Scientist: A methionine stands out at this site, with side chains from both binder helices gathered around it. It belongs to our target, a bacterial FH2 domain-containing protein.

The target sequence is MHSFTELVNRCAIFTLKTLSDTNERTIEALQTNGATSLVKTLQMIQLQKVILAVGMFSIFEANLQEGLDCTDGFGEAKKILDNEGKTDLKECFDNLILAINVLKHGRGRSYDTLIAKANTLPFRIKLPDEFFFSEGDVSEVSTLIEVNDMFVQHCGKVINDVSRAIRQIRPEFI

The starting 64-residue minibinder is NMTKEEEKEKILDEIIKIAFEILELDKELSSSGGNGSSSKELLAKIQVLFFKLAQKTEEFVKLQ

Backbone model:
């Protein structure tokens, strides 16, 4: 039986495939059709990718807090990674936690922290002087983090890696 | 009588509305703290909305 964390991530990846196929078809249709519904479809797809990433982390946080019997699941997971000497994984995990915070709350401490190391991140963050030329409706889903398929897949991989690391010392963790 | 295009736009609007509702509930979940019964209720609501979102997305794709 796969862990609950693995099942959640598999569901997210299947959904991502449907979104990706729809995105390609929509871009293709836009080559010969300027309908506003096609632009809105791209916005909807982008919004769903953001929701998948945010949701994956919210579910994992809840699992950590229940499984580790704590009130700060992410904090406790990072302590475990430190104690196991998994410094690279901890840094990847922390950077994604910050990215999720930016997706939910916009500019602030998490954004400032990520900007300071933007050139080392495996995902793109919008720099303060960058311009987005988007229609007004696009601004509602415009984000400071570029959420593409690779970002969502990276979220899933890191969550799975952290989950496995925890199970090495707590085999009952799901 | 709605046209196919009008139906697609209505479903698209519904999907976007559900997605924003999930984000708002997620923000509420983060601020509630701990694993109290309120947090479990919020998570259950979010899960129901993900199912509804998936259903509406399937309806949209079928009209494409």
């Amino acid at each position: 039986m796969h862990s609950f964390t693995e099942l959640v991530n598999r569901c997210a990846i299947f959904t991502l495939k449907t979104l990706s196929d729809t995105n390609e078809r929509t871009i293709e249709a836009l080559q010969t059709n300027g309908a506003t519904s096609l632009v809105k479809t791209l916005q909807m797809i982008q919004l769903q990718k953001v929701i998948l990433a945010v949701g994956m982390f919210s579910i994992f946080e809840a699992n950590l807090q229940e499984g580790l019997d704590c009130t700060d699941g992410f904090g406790e997971a990072k302590k475990i990674l430190d104690n196991e000497g998994k410094t690279d994984l901890k840094e990847c995990f922390d950077n994604l936690i910050l990215a999720i915070n930016v997706l939910k709350h916009g500019r602030g401490r998490s954004y400032d922290t990520l900007i300071a190391k933007a050139n080392t991140l495996p995902f793109r963050i919008k720099l303060p002087d960058e311009f987005f030329f988007s229609e007004g409706d696009v601004s509602e889903v415009s984000t400071l983090i570029e959420v593409n398929d690779m970002f969502v897949q990276h979220c899933g991989k890191v969550i799975n890696d952290v989950s496995r690391a925890i199970r090495q010392i707590r085999p009952e963790f799901i | 009588n709605m046209t196919k295009e009008e139906e697609k736009e209505k479903i698209l609007d519904e999907i976007i509305k559900i997605a924003f509702e999930i984000l708002e509930l997620d923000k509420e979940l983060s601020s509630s703290g701990g694993n109290g019964s309120s947090s479990k209720e919020l998570l259950a609501k979010i899960q129901v909305l993900f199912f509804k979102l998936a259903q509406k997305t399937e309806e949209f794709v079928k009209l494409q």

How do they fit together?

Colleague: The structures are modeled, and every verdict on binding is a prediction drawn from them rather than a measurement. That methionine, M44, meets binder residues L12, I15, I16 and F60. The binder's first helix continues along the target's hydrophobic L47, I51 and V54, with salt bridges at either end, from binder D13 to target K40 and from binder D26 to target K104. The second helix lies against the target's Q48, I51 and G55.

Scientist: What does L12K do to the binder?

Colleague: It is predicted to diminish binding sharply. L12, in the first helix, rests against the target's K40, T41 and M44, whereas the lysine variant finds no reliable placement. A positive charge probably suits neither the greasy methionine nor the neighboring lysine. The starting design stays the current lead.

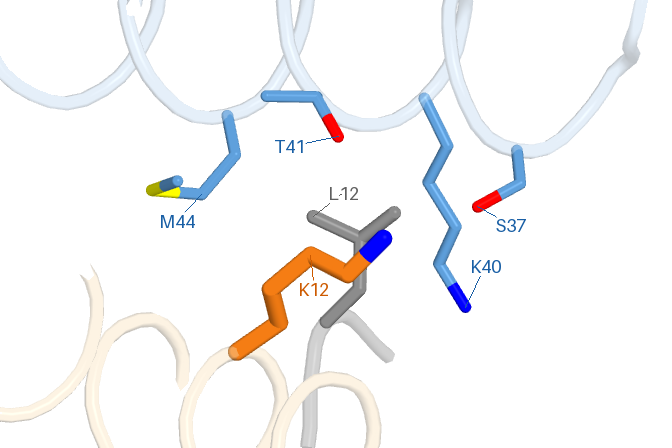
L12K beside target S37, K40, T41 and M44, with the old side chain in gray, the new one in orange and target residues in blue. In every panel, a dashed line is a polar contact in that particular model; the description keeps to bonds found in a majority of the models.

Scientist: How about D26Y together with L43A?

Colleague: The pair is predicted to bind worse and is dropped. Tyrosine loses the aspartate's salt bridge to target K104 and its hydrogen bond to S58, instead lying along I51, V54, G55 and S58 and bonding to the target backbone. In the second helix, alanine gives up the leucine's light contact with target I59 and A62. Either change could be responsible.

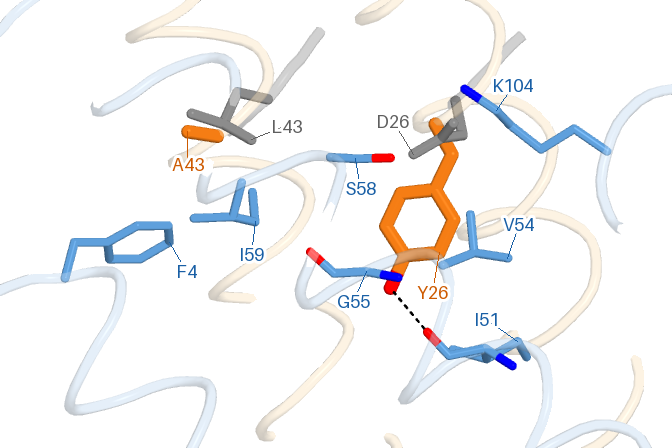
D26Y and L43A, with target I51, V54, G55, S58, I59 and K104.

Scientist: And G36R, in the second helix?

Colleague: That substitution is predicted to boost binding. Glycine makes no lasting contact, while arginine reaches the target's acidic E66 and D69 and forms salt bridges with both. Those may explain the gain, though replacing a flexible glycine could also steady the helix. This becomes the current lead.

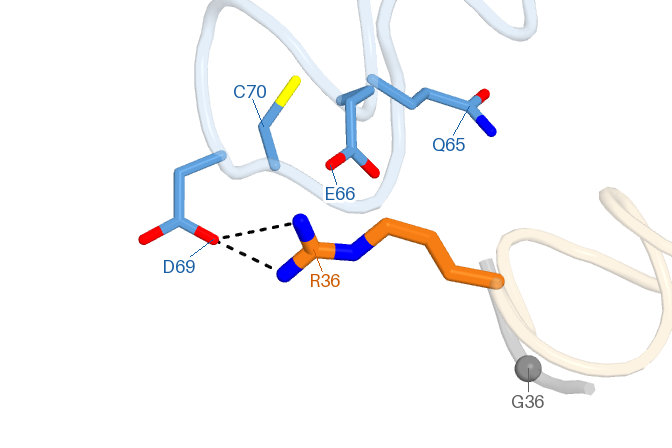
G36R near target Q65, E66, D69 and C70.

Scientist: What happens with K27D?

Colleague: Predicted binding is worse, so K27 stays. This first-helix lysine only brushes the target's K104 and H105, and aspartate loses even that. An acid might look attractive beside a target lysine, but this one may be too short to reach.

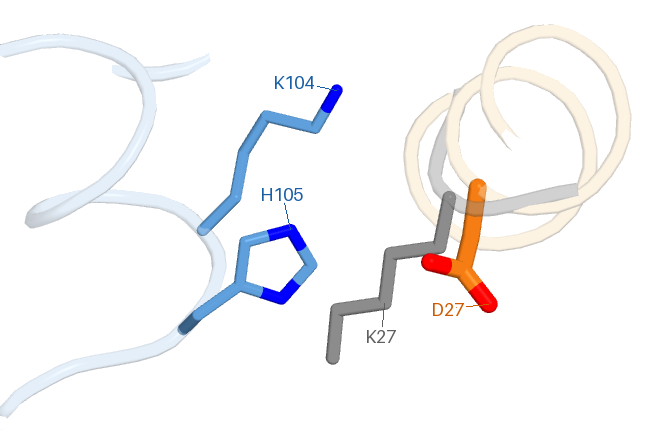
K27D with target K104 and H105.

Scientist: What about the opposite charge swap, E9K?

Colleague: It is predicted to bind far worse, and is discarded. E9, early in the first helix, just grazes target S37, yet with lysine the complex cannot be modeled with confidence. So faint a contact doesn't explain the loss. Repulsion from the target's nearby K40 is one possibility.

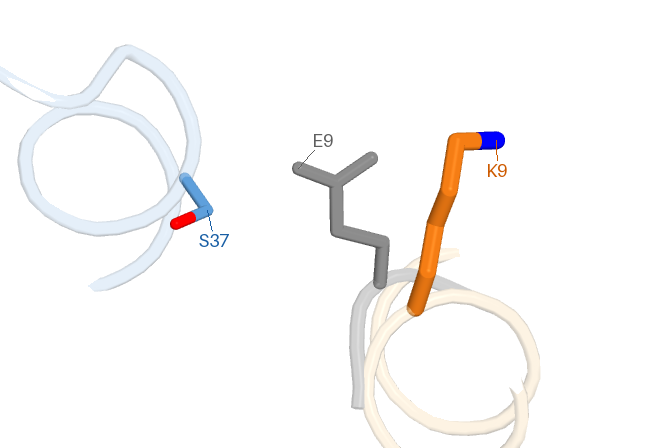
E9K beside target S37.

Scientist: Suppose a round combines R36E and F60M.

Colleague: Together they are predicted to diminish binding greatly, with no dependable bound structure. Glutamate puts a negative charge where arginine pairs with target E66 and D69, which would be expected to repel. Methionine replaces an aromatic ring that rests on target T41 and M44. The blame can't be divided, and neither is kept.

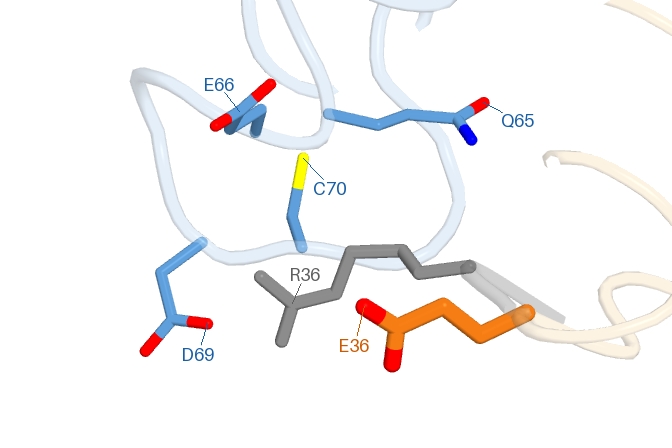
R36E with target Q65, E66, D69 and C70.

Scientist: And R36H with S38K?

Colleague: Predicted binding is essentially unchanged. Histidine loses the salt bridges to target E66 and D69, and binder position 38 stays clear of the target as either serine or lysine. So those bridges seem dispensable, at least in this pairing, although the added lysine might compensate at a distance. The current lead keeps R36 and S38.

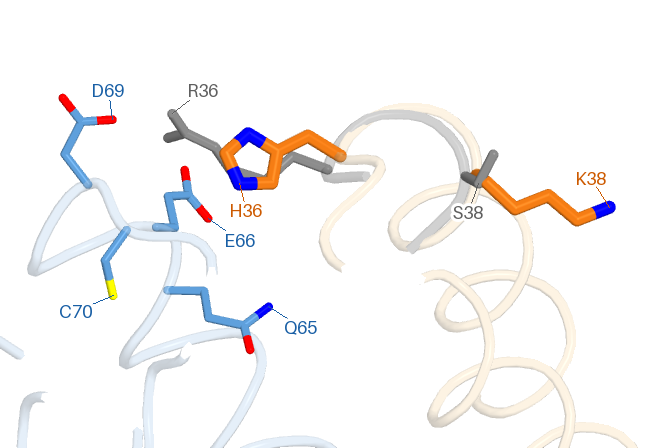
R36H near target Q65, E66, D69 and C70.

Scientist: What does G33R do, in the loop between the binder's helices?

Colleague: The variant is predicted to bind about as well as the current lead, and isn't adopted. Arginine forms a salt bridge with target E61 where glycine has no contact, and binder I15 also meets target Q48. Perhaps an exposed ion pair only repays the cost of shedding water and restraining a loop.

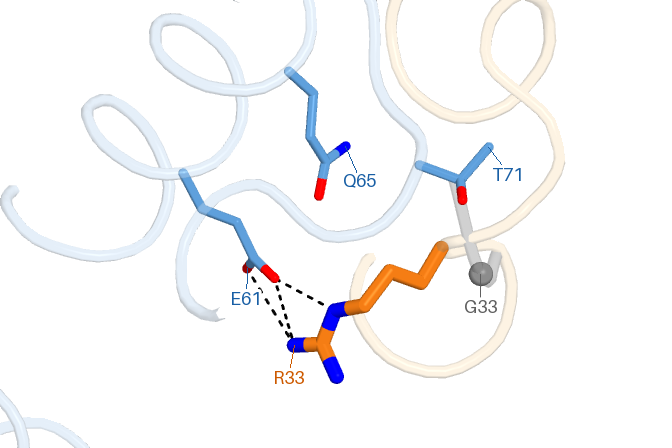
G33R with target E61, Q65 and T71.

Scientist: How does D26T fare by itself?

Colleague: It leaves predicted binding about level, so D26 remains. Threonine stays against the target's V54 and S58 but gives up the hydrogen bond to S58 and the salt bridge to K104, while binder I15 picks up Q48. A compact neutral side chain evidently serves here, which suggests the lost bridge alone doesn't account for the result with D26Y and L43A.

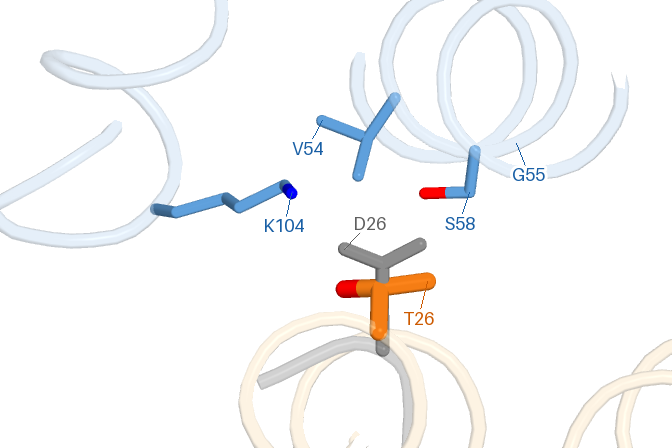
D26T among target V54, G55, S58 and K104.

Scientist: What about L53V, in the second helix?

Colleague: That is predicted to boost binding substantially, and it becomes the current lead. Both leucine and valine sit against target Q48, but new contacts appear on the binder's first helix: I15 with target Q48, I16 with L47, and D26 more closely with K104. The smaller side chain may let that helix settle onto the target. The I15 contact is unlikely to be the whole reason, since it also appears in rounds with no gain.

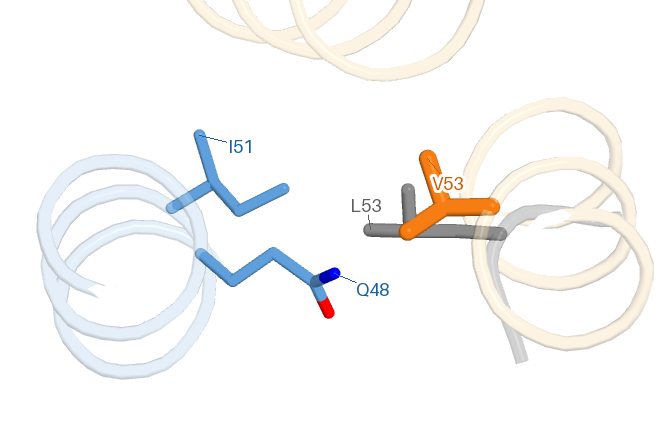
L53V beside target Q48 and I51.

Scientist: What if K27D is combined with R36W?

Colleague: The design is predicted to bind much worse, and no convincing complex emerges. In the current lead, K27 lies against target K104 and H105 and hydrogen-bonds to the K104 backbone, while R36 pairs with E66 and D69. Aspartate is unfavorable alone in the earlier round, and a bulky tryptophan may fit the acidic patch poorly, but its share is unknown. Both are dropped.

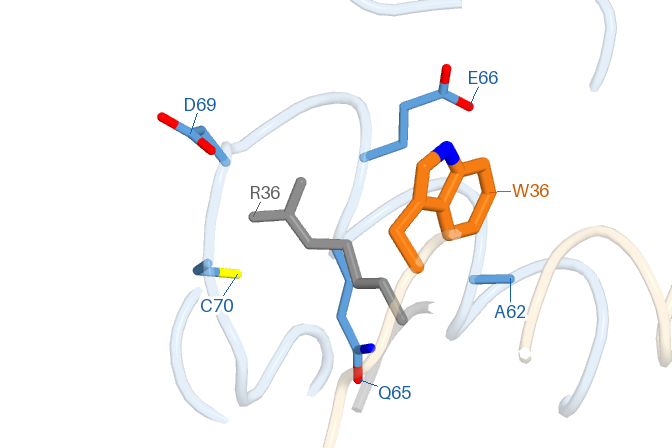
R36W with target A62, Q65, E66, D69 and C70.

Scientist: And I16N with F60D?

Colleague: These are predicted to diminish binding severely, and are not carried forward. I16 covers target K40, M44 and L47, and F60 covers T41 and M44. With asparagine and aspartate, the binder has no trustworthy position on the target. Polar groups probably make poor partners for the methionine, though the round doesn't separate the two changes.

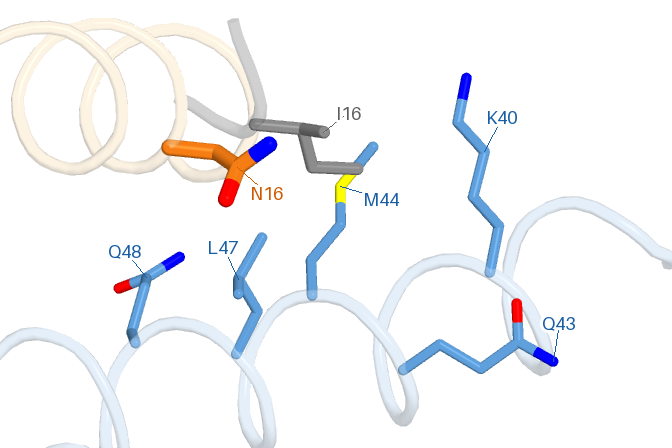
I16N among target K40, Q43, M44, L47 and Q48.

Scientist: How does L12V do alongside V61L?

Colleague: This pair is predicted to bind better, and gives the new current lead. Valine keeps target K40 and M44 but lets go of T41, and position 61 only skims target T18 and T22 before and after. Binder F60 shifts from T41 to T22, E9 trades a salt bridge with K40 for contact with S37, and I16 leaves K40. This end of the binder seems to reseat, but neither substitution can take the credit alone.

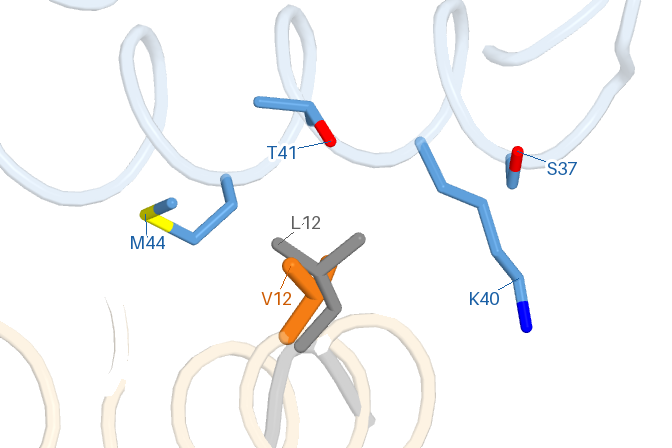
L12V with target S37, K40, T41 and M44.

Scientist: What does G33R do in this background?

Colleague: It makes no real difference to predicted binding. The arginine again pairs with target E61, and now leans on T71 too, where glycine touches nothing. Extra contacts from this loop appear to be worth little, and G33 stays.

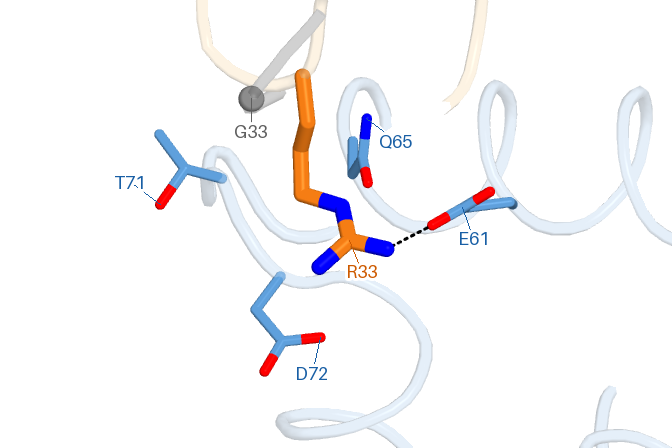
G33R near target E61, Q65, T71 and D72.

Scientist: And S38R with A54F, both in the second helix?

Colleague: The result is predicted to bind about the same, so neither is kept. Position 38 remains out of contact, and phenylalanine just reaches target T15, which alanine does not. Binder R36 adds a hydrogen bond to the backbone of target C70. Both substitutions seem too peripheral to matter much.

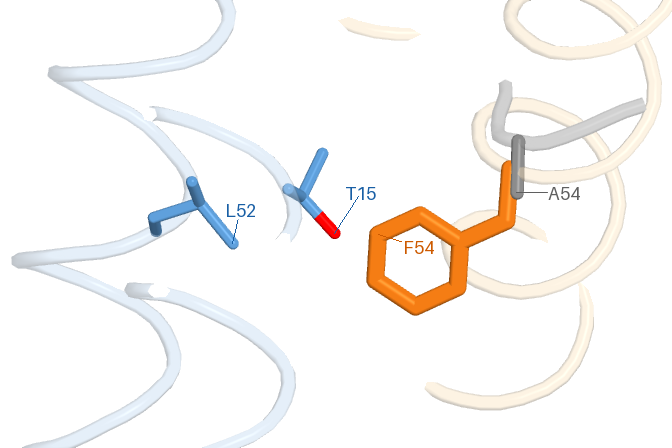
A54F with target T15 and L52.

Scientist: What about K27E?

Colleague: It is predicted to diminish binding, and the lysine is retained. Glutamate hydrogen-bonds to target H105, and binder I16 regains K40, but the lysine's bond to the K104 backbone and its close fit against K104 and H105 are gone. Lysine can donate a hydrogen bond to a backbone carbonyl, which may be why neither acid replaces it well.

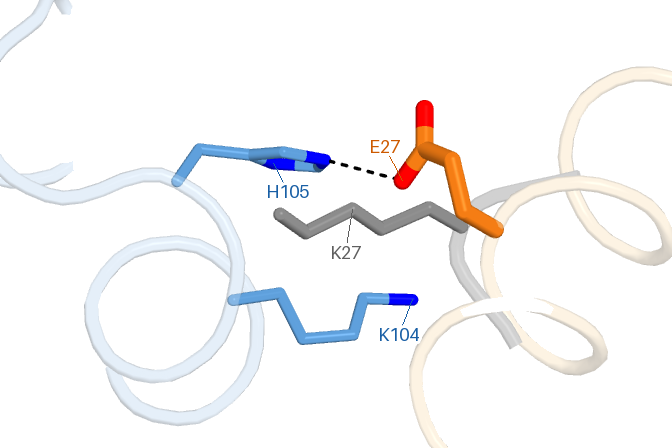
K27E beside target K104 and H105.

Scientist: How does F20Y fare, in the first helix?

Colleague: Predicted binding holds steady. Tyrosine keeps the ring against target L47 but loses the phenylalanine's contact with V138, while binder Q64 gains a hydrogen bond to target T22. The hydroxyl seems tolerated without being useful, so F20 stays.

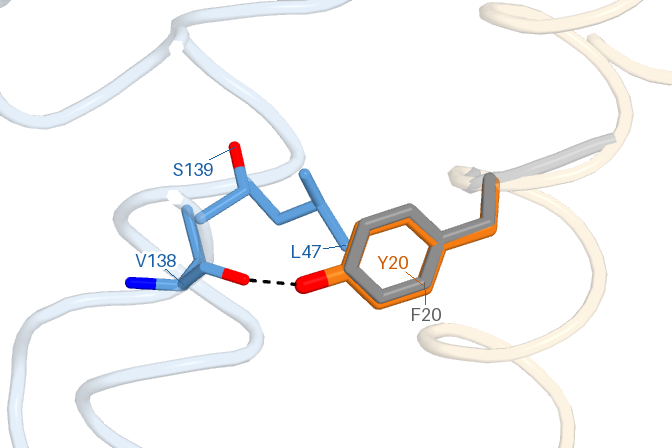
F20Y with target L47, V138 and S139.

Scientist: So which design comes out best overall?

Colleague: The one carrying G36R, L53V, L12V and V61L. It is predicted to bind far better than the start, and its modeled interface is confident.

Its sequence is NMTKEEEKEKIVDEIIKIAFEILELDKELSSSGGNRSSSKELLAKIQVLFFKVAQKTEEFLKLQ

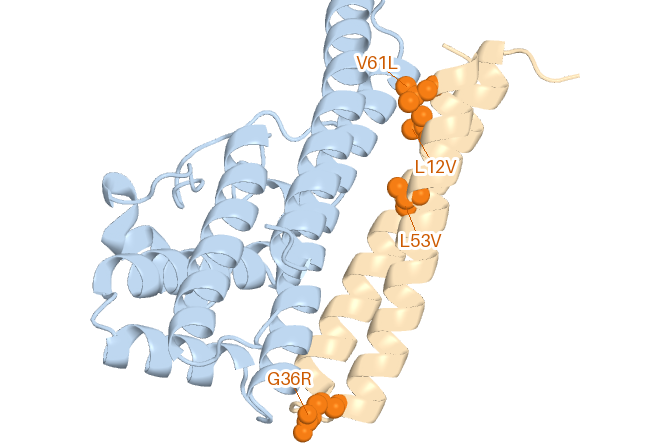
The whole final complex, with the target in pale blue, the binder in pale orange and side chains that differ from the start as orange spheres.

Scientist: What does this target want from a binder?

Colleague: The predictions favor a hydrophobic face over the target's M44, L47, I51 and V54, supplied by binder V12, I15, I16, A19, F20, I22, L23 and F50, though several of these are never varied. Bigger isn't always better: valine is favored over leucine at 53, beside target Q48, and also at 12 when paired with L61.

Around that face, they favor binder K27 against the target's K104 backbone, R36 toward E66 and D69, and E9 near S37. Binder D13 pairs with target K40, T57 bonds to Q48, and position 26 accepts aspartate or threonine. Arginine at 33 brings no predicted gain.

They argue against lysine at binder positions 9 or 12 and acids at 27. On the less certain evidence of paired substitutions, they also disfavor glutamate or tryptophan at 36, and polar replacements for the hydrophobic I16 and F60.